# Nanobody replacements against the Burkholderia pseudomallei acyl carrier protein

Target, acyl carrier protein from Burkholderia pseudomallei: SASPAASPPQPGDAPAPARLHAYLRDKLSQVLKLPPERIETDASFASYGVDSIMAMALITALEKELGSLPKTLFFEHESIEELGEYLLERQGQERACHASNV

Starting nanobody, numbered sequentially along the chain: QVKLEESGGGLVQAGGSLRLSCAASERTSNIKLAAWFRQAPGAEREFVAVIEWAGGKAYYADSVKGRFTISRDNAKVTVYLQMNNLKREDTAVYFCAVDTESSPYDFYGTFDYWGQGTQVTVSS

Backbone model:
Amino acid sequence: SASPAASPPQPGDAPAPARLHAYLRDKLSQVLKLPPERIETDASFASYGVDSIMAMALITALEKELGSLPKTLFFEHESIEELGEYLLERQGQERACHASNV
Amino acid sequence: QVKLEESGGGLVQAGGSLRLSCAASERTSNIKLAAWFRQAPGAEREFVAVIEWAGGKAYYADSVKGRFTISRDNAKVTVYLQMNNLKREDTAVYFCAVDTESSPYDFYGTFDYWGQGTQVTVSS
């Protein structure tokens, strides 16, 4: 891919949570068939009717872009805010592992 | 293609207030994030505030927290920055920026579209 995915995080850029929330809101919107404005980042996934079947569909959609994810993702992280914190921590670890290879 | 036009900058005494506006093009816009950045002479661009368009949740740099408020008007496709209790350190060119795509690819990346900037000068 020609995208700038290899760029390191920079202090002073917009907070990563905002971008990640927009991404997750879009994915939930697509799977749940709800407008993005109906999706609140601090509401539980259960409040939108996410059951185990729908959780697996969401995991499958996320894995297409984020790589392998725990099957328990939507049980361990109950909201976009909680899931976002996990994904940011995971991405930070991956960037740290690749820093010496740049 | 989104065009951004900032307005509302100017000269203000320390302790005063200004409200910046950034109007997006009238064409259908799928804005996901809107933000303000600033750049003082000889300094690097720095983040000021960002708002999640759909939910209205806002985030601020520590240096402006409690003094600045970002907001948006969906009908006018406009983002605002209310700046109160201005300090000399707030003197800078202020830029608005928007993203119209959601992507997992660069959670830390730059914005898709940028305005030309508007000068804010705070005198003592």

All structures and binding effects below come from computational predictions of the interface, and none was measured.

## 1. Leu33Pro + Asp99Glu

The Leu33Pro + Asp99Glu variant's affinity was estimated to be lower than that of the starting design, which remained the baseline. The binder's Leu33, in CDR1, had rested against target Ala18 and Arg19, while Asp99 in CDR3 formed a salt bridge with that arginine. No reliable pose emerged for the variant. Proline may have distorted the backbone, or the longer glutamate may have misplaced the charge.

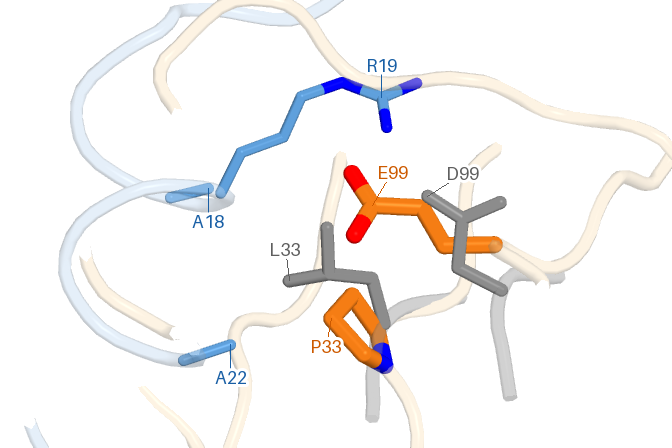
Leu33Pro + Asp99Glu overlaid on the baseline pose, with old side chains in gray, new ones in orange and target Ala18, Arg19 and Ala22 in blue. Dashes in these pictures mark polar contacts in a single prediction; only those that persist from model to model count as bonds in the text.

## 2. Leu33Phe + Asp99Trp

Set against the baseline, the predicted affinity of Leu33Phe + Asp99Trp came out behind. Both binder positions beside target Arg19 became bulky aromatics, and the acid that had paired with it was gone. Crowding and charge loss were plausible causes, though the new contacts were too uncertain to read.

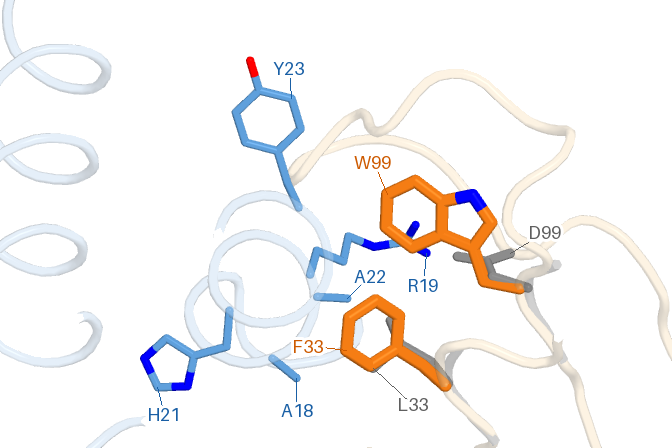
Leu33Phe + Asp99Trp overlaid on the baseline pose, near target Ala18, Arg19 and Ala22.

## 3. Gly55Asp + Gly109Trp

The way I saw it, Gly55Asp + Gly109Trp was a predicted loss for binding. Binder Gly55, in CDR2, had only grazed target Arg25, whereas Gly109 in CDR3 made a backbone hydrogen bond to target Arg19. The variant could not be placed with confidence, so a poor fit for tryptophan was only a guess.

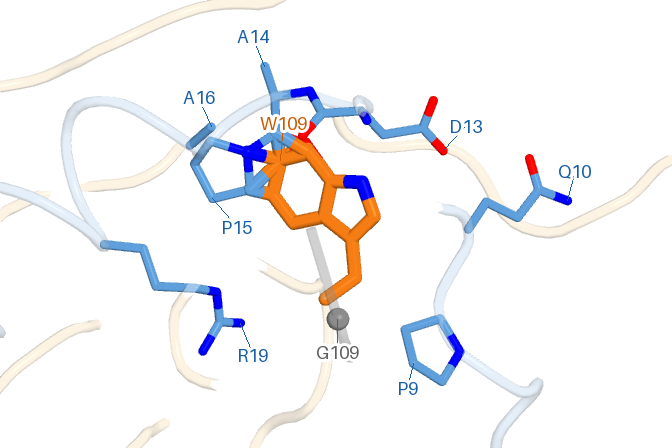
Gly109Trp with target residues including Asp13, Ala16 and Arg19.

## 4. Gly55Arg + Tyr108Ile

With Gly55Arg + Tyr108Ile, the binder was expected to bind less tightly. Its CDR3 Tyr108 had lain against target Pro9, Ala16 and Arg95. Isoleucine may have covered that patch poorly, or the new arginine may have repelled target Arg25, but there was no dependable pose to check.

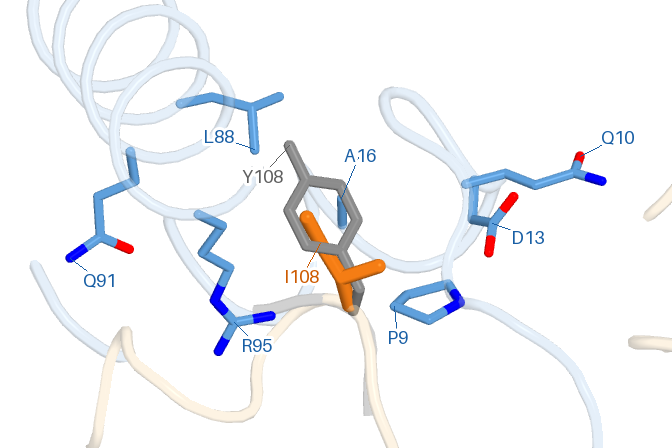
Tyr108Ile with target residues including Pro9, Ala16 and Arg95.

## 5. Lys32His + Glu52Tyr

Lys32His + Glu52Tyr was flagged by the prediction as probably looser than the baseline. Binder Lys32, in CDR1, had paired with target Asp26. Glu52, in CDR2, had touched target Ala18, hydrogen-bonded to His21 and formed a salt bridge with Arg25. The new arrangement was unresolved, but giving up both charge pairs was a likely cost.

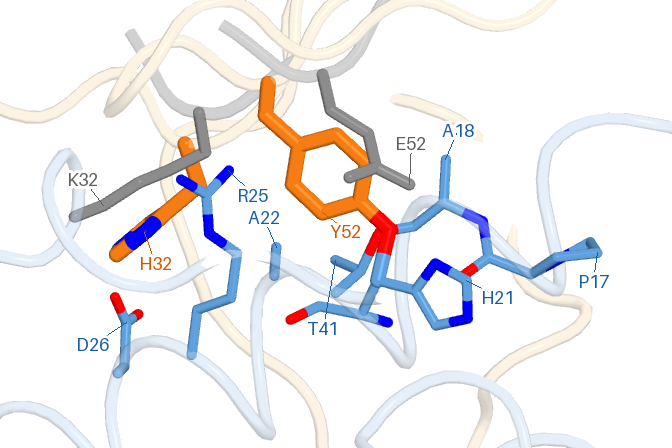
Lys32His + Glu52Tyr near target Ala18, His21, Arg25 and Asp26.

## 6. Ala54Tyr

Carrying Ala54Tyr, the binder formed a stronger modelled interaction and became the new baseline. Its CDR2 alanine had touched target Arg25 and Pro36. Tyrosine kept both, reached target Glu37 and added a backbone hydrogen bond to Arg25, so the ring apparently used surface that a methyl group could not reach. Elsewhere, binder Leu33 gained contact with target Ala22, while binder Phe111 lost target Arg19.

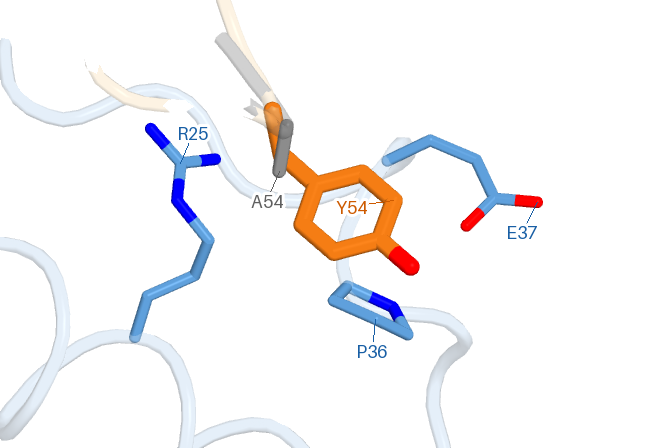
Ala54Tyr with target Arg25, Pro36 and Glu37.

## 7. Phe111Leu

The Phe111Leu variant's affinity was estimated to be close to the baseline's, and it was not kept. The CDR3 phenylalanine had contacted target Ala14, while leucine merely brushed target Arg19. Binder Phe47 and Pro104 also lost target Asp13 and Leu66, respectively. The ring seemed dispensable in this background.

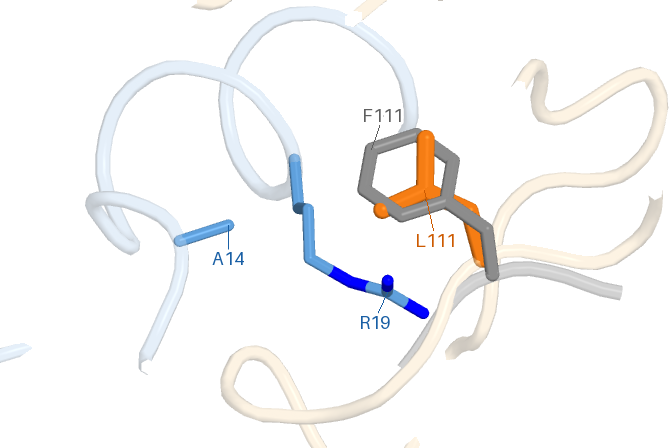
Phe111Leu with target Ala14 and Arg19.

## 8. Tyr108Arg + Gly109Asp

The computed affinity of Tyr108Arg + Gly109Asp came out ahead, and both replacements joined the baseline. The contacts did not explain why. Tyrosine's packing and glycine's backbone hydrogen bond to target Arg19 gave way to glancing contacts, Arg108 with target Asp13 and Ala14, and Asp109 with target Gly12. Binder Tyr105 picked up target Leu66, while binder Phe107 lost target Gln91.

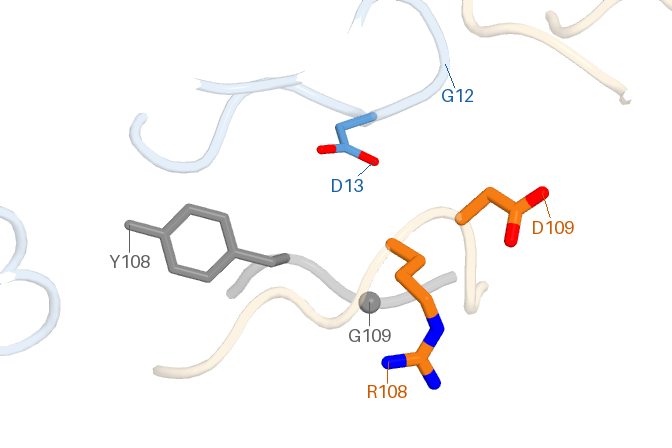
Tyr108Arg + Gly109Asp near target Gly12 and Asp13, with the previous binder overlaid on the new pose.

## 9. Lys57Tyr

I read Lys57Tyr as a predicted loss for binding. The CDR2 lysine had formed a salt bridge with target Glu81, whereas tyrosine only skimmed target Thr41, Asp42 and Glu81. The ring apparently found too little packing to repay the lost charge pair.

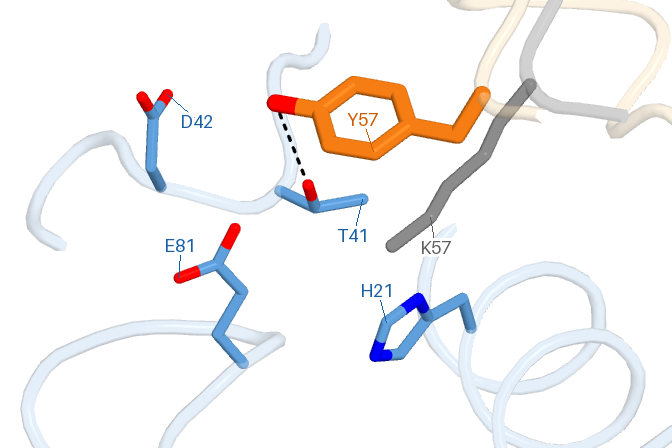
Lys57Tyr with target His21, Thr41, Asp42 and Glu81.

## 10. Leu33Ser + Thr110Val

With Leu33Ser + Thr110Val, the binder was expected to bind far less tightly. Leucine had covered target Ala18, Arg19 and Ala22, but serine scarcely reached Ala18. In CDR3, Val110 preserved the backbone hydrogen bond to target Arg19. The pose shifted and, despite new contacts elsewhere, binder Val50 and Tyr59 both lost target Pro15. I suspected the missing hydrophobic side chain at 33, though neither replacement was tried alone.

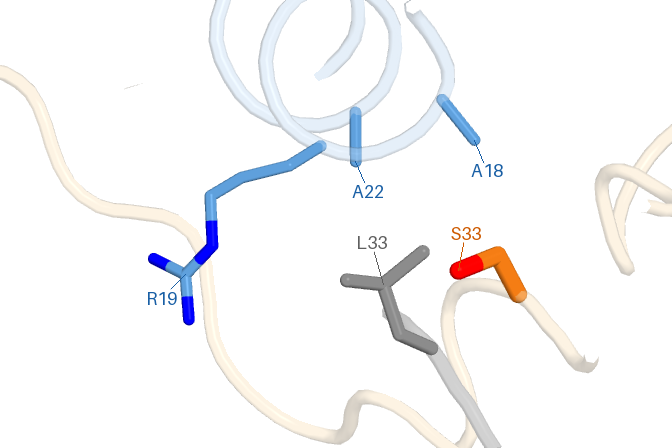
Leu33Ser with target Ala18, Arg19 and Ala22.

## 11. Ser102Thr + Ser103Asp

Carrying Ser102Thr + Ser103Asp, the binder roughly matched the baseline in predicted strength, and the pair was left behind. In CDR3, Thr102 kept target Tyr23 and added Ala22, but lacked serine's hydrogen bond to Asp26. Binder position 103 went from faint contact to nothing consistent. The pose moved and shed some packing elsewhere, with no evident net cost.

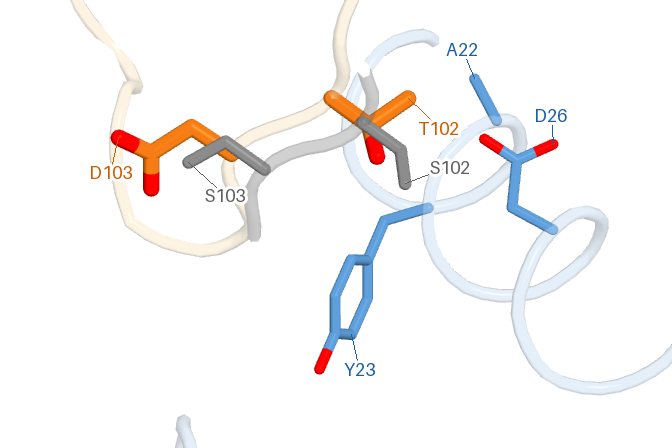
Ser102Thr + Ser103Asp with target Ala22, Tyr23 and Asp26.

## 12. Val50Trp

The Val50Trp variant's affinity was estimated to be lower than the baseline's. The CDR2 valine had sat against target Pro15 and Ala18, and tryptophan retained only Pro15. The binder shifted, gaining some CDR3 contacts, but its Phe47 lost target Ala14 and Pro15, and its Tyr59 also lost Pro15. The indole was probably too large to share that surface with its neighbours.

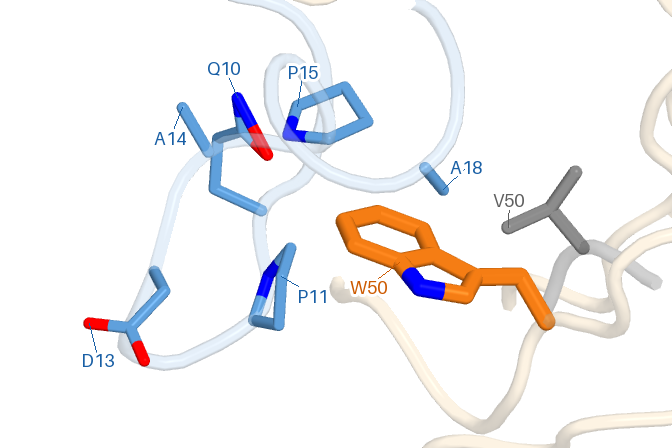
Val50Trp with target residues including Ala14, Pro15 and Ala18.

## 13. Tyr54Ala

Set against the baseline, Tyr54Ala came out behind in predicted affinity, so tyrosine stayed. Alanine still touched target Arg25 and Pro36, but the Glu37 contact and the backbone hydrogen bond to Arg25 disappeared. This reversal supported the value of tyrosine in a second background.

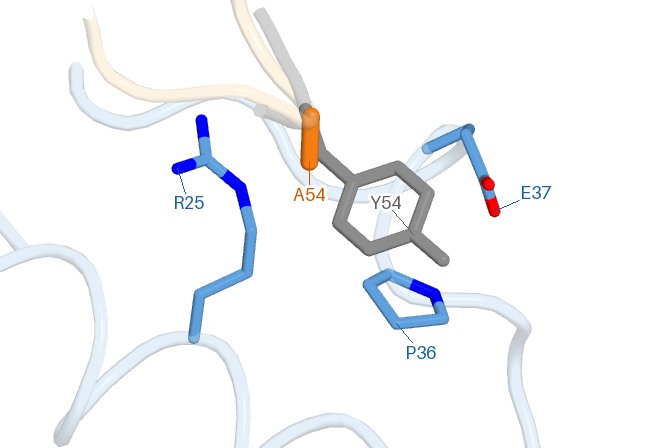
Tyr54Ala with target Arg25, Pro36 and Glu37.

## 14. Glu52Lys + Asp99Asn

As I saw it, Glu52Lys + Asp99Asn was a large predicted loss. Binder Glu52 had hydrogen-bonded to target His21, and binder Asp99 had paired with target Arg19. No trustworthy pose resulted, but reversing one charge and erasing another presumably suited this basic stretch of helix poorly.

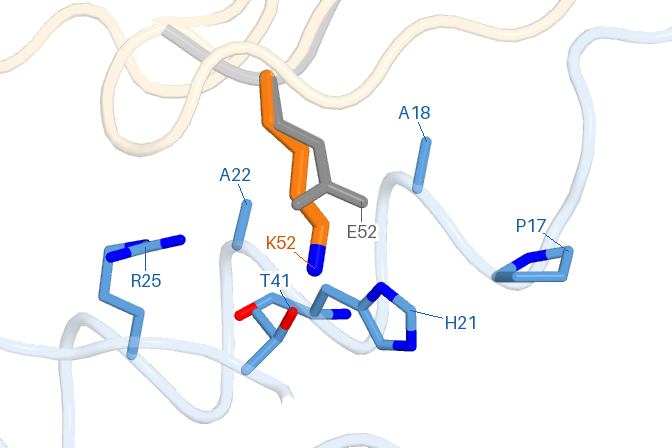
Glu52Lys overlaid on the baseline pose, near target Ala18, His21 and Arg25.

## 15. Leu33Tyr

With Leu33Tyr, the binder was expected to bind much less tightly. Leucine had fitted against target Ala18, Arg19 and Ala22, and changing it alone was enough to leave the pose uncertain. My inference was that the helix lay too close to accommodate a long, rigid ring, consistent with the earlier variant containing Phe33.

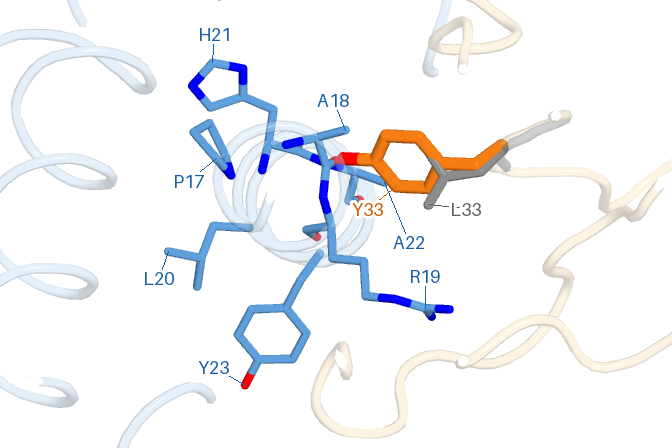
Leu33Tyr overlaid on the baseline pose, near target Ala18, Arg19 and Ala22.

## 16. Ser102Arg + Phe111Ile

The prediction flagged Ser102Arg + Phe111Ile as probably far looser than the baseline. Binder Ser102 had touched target Tyr23 and hydrogen-bonded to Asp26, while binder Phe111 lay against target Ala14 and Arg19. The new contacts could not be assigned. Since leucine had been tolerated at 111, arginine's bulk was my first suspect, although the differently branched isoleucine could also have mattered.

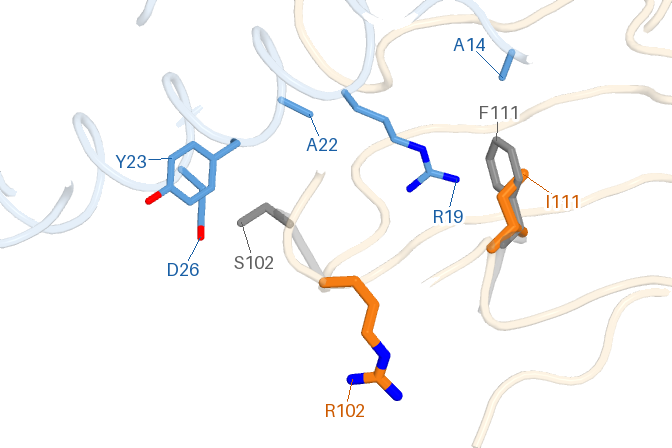
Ser102Arg + Phe111Ile overlaid on the baseline pose, near target Ala14, Arg19, Tyr23 and Asp26.

## 17. Leu33Val + Thr110Pro

Carrying Leu33Val + Thr110Pro, the binder formed a stronger predicted interaction and became the baseline. Valine kept target Ala18 and Arg19 while giving up Ala22, and proline retained the backbone hydrogen bond to Arg19. In the shifted pose, binder Phe37 reached target Pro11, binder Asp106 paired with target Arg95, and binder Phe107 met target Tyr23, although the binder's Tyr59 and Pro104 lost contacts. Proline may have stiffened CDR3 in a useful shape, but its contribution could not be separated from valine's.

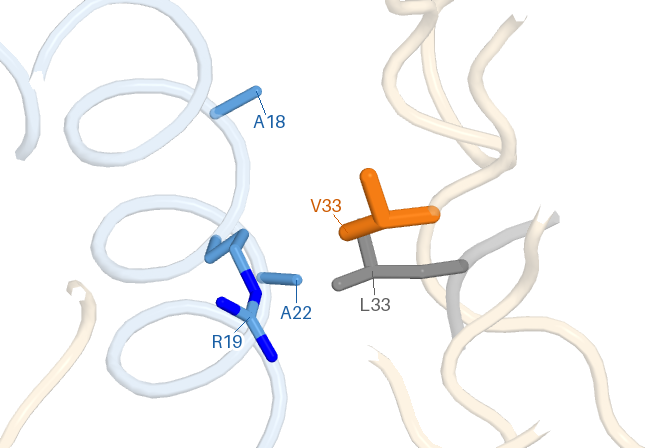
Leu33Val with target Ala18, Arg19 and Ala22.

## 18. Asp99Leu + Arg108Leu

The Asp99Leu + Arg108Leu variant's affinity was estimated to be below the baseline's. Leu99 still touched target Arg19 but could not form a salt bridge. In this baseline, binder Arg108 had paired with target Asp13 and hydrogen-bonded to Gln91, despite the like charge of target Arg95 nearby, and leucine made only marginal contacts. The bridge from binder Asp106 to Arg95 also vanished, making lost charge pairing a likely explanation.

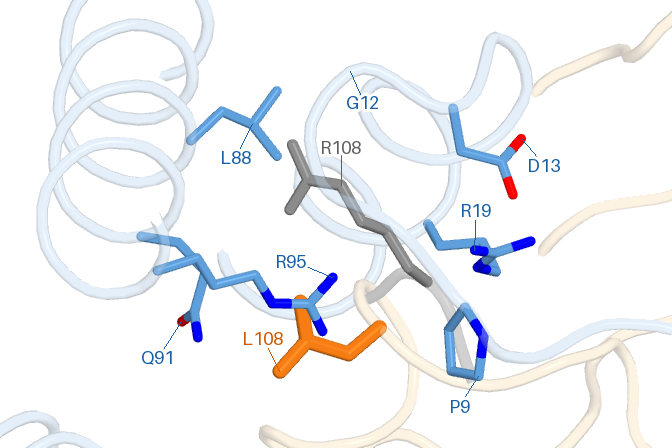
Arg108Leu with target residues including Asp13, Arg19, Gln91 and Arg95.

## 19. Lys57Arg + Asp106Ile

The predicted affinity of Lys57Arg + Asp106Ile came out about even, leaving the baseline unchanged. Arginine preserved the salt bridge with target Glu81. In CDR3, Ile106 traded the bridge to target Arg95 for hydrophobic contact with Ala16 and Leu20. As the pose shifted, binder Pro104 regained target Leu66 and Gln91, while binder Phe107 lost target Arg19 and Leu20, so the changes may have cancelled.

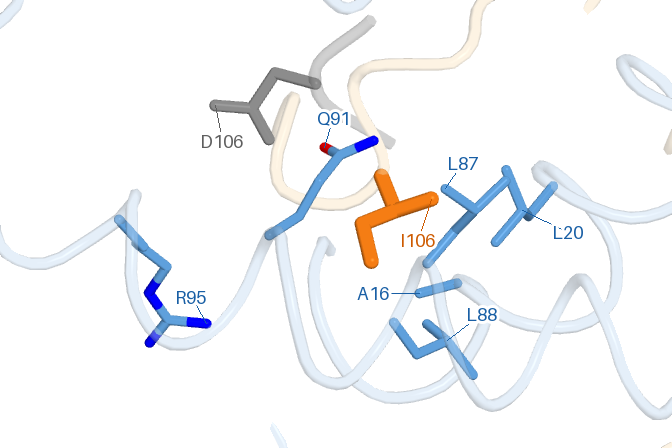
Asp106Ile with target residues including Ala16, Leu20 and Arg95.

## The best design and what the target favored

Variant 17 was the best overall, carrying Leu33Val + Ala54Tyr + Tyr108Arg + Gly109Asp + Thr110Pro. It was predicted to bind far better than the start, with moderate confidence in the modelled interface.

Final sequence: QVKLEESGGGLVQAGGSLRLSCAASERTSNIKVAAWFRQAPGAEREFVAVIEWYGGKAYYADSVKGRFTISRDNAKVTVYLQMNNLKREDTAVYFCAVDTESSPYDFRDPFDYWGQGTQVTVSS

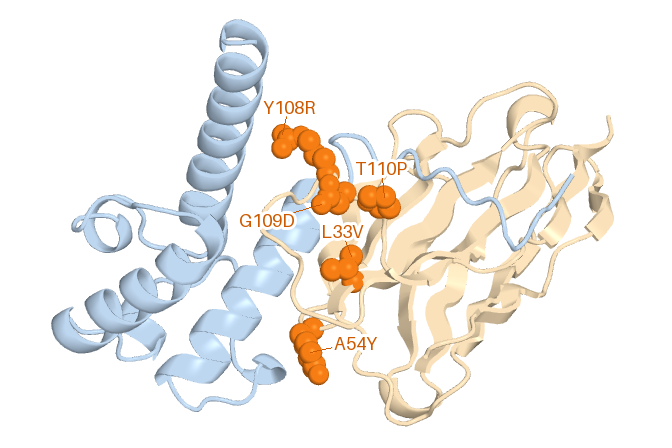
The whole final complex, with the target in pale blue, the binder in pale orange and side chains that differ from the start as orange spheres.

The predictions favored a binder that complemented the target helix from Ala18 to Asp26. The binder's Asp99, Glu52 and Lys32 paired with target Arg19, Arg25 and Asp26, respectively, and Arg19 also made backbone hydrogen bonds with binder residues 107, 109 and 110. Every variant that changed one of those three charged binder residues fared worse, although none was changed alone.

Around that core, the models preferred compact aliphatic side chains at binder positions 33 and 50, tyrosine at 54 to reach target Pro36 and Glu37, and a positive charge at 57 facing target Glu81. In CDR3, small serine or threonine suited 102, and Phe107 supplied broad packing. Arg108 with Asp109, and Pro110 with Val33, were supported only as pairs.

The predictions argued against aromatic bulk at binder positions 33 and 50, and against stripping the charges that faced the target's basic helix or Glu81. More tentatively, they also disfavored serine or proline at 33 and a long arginine at 102.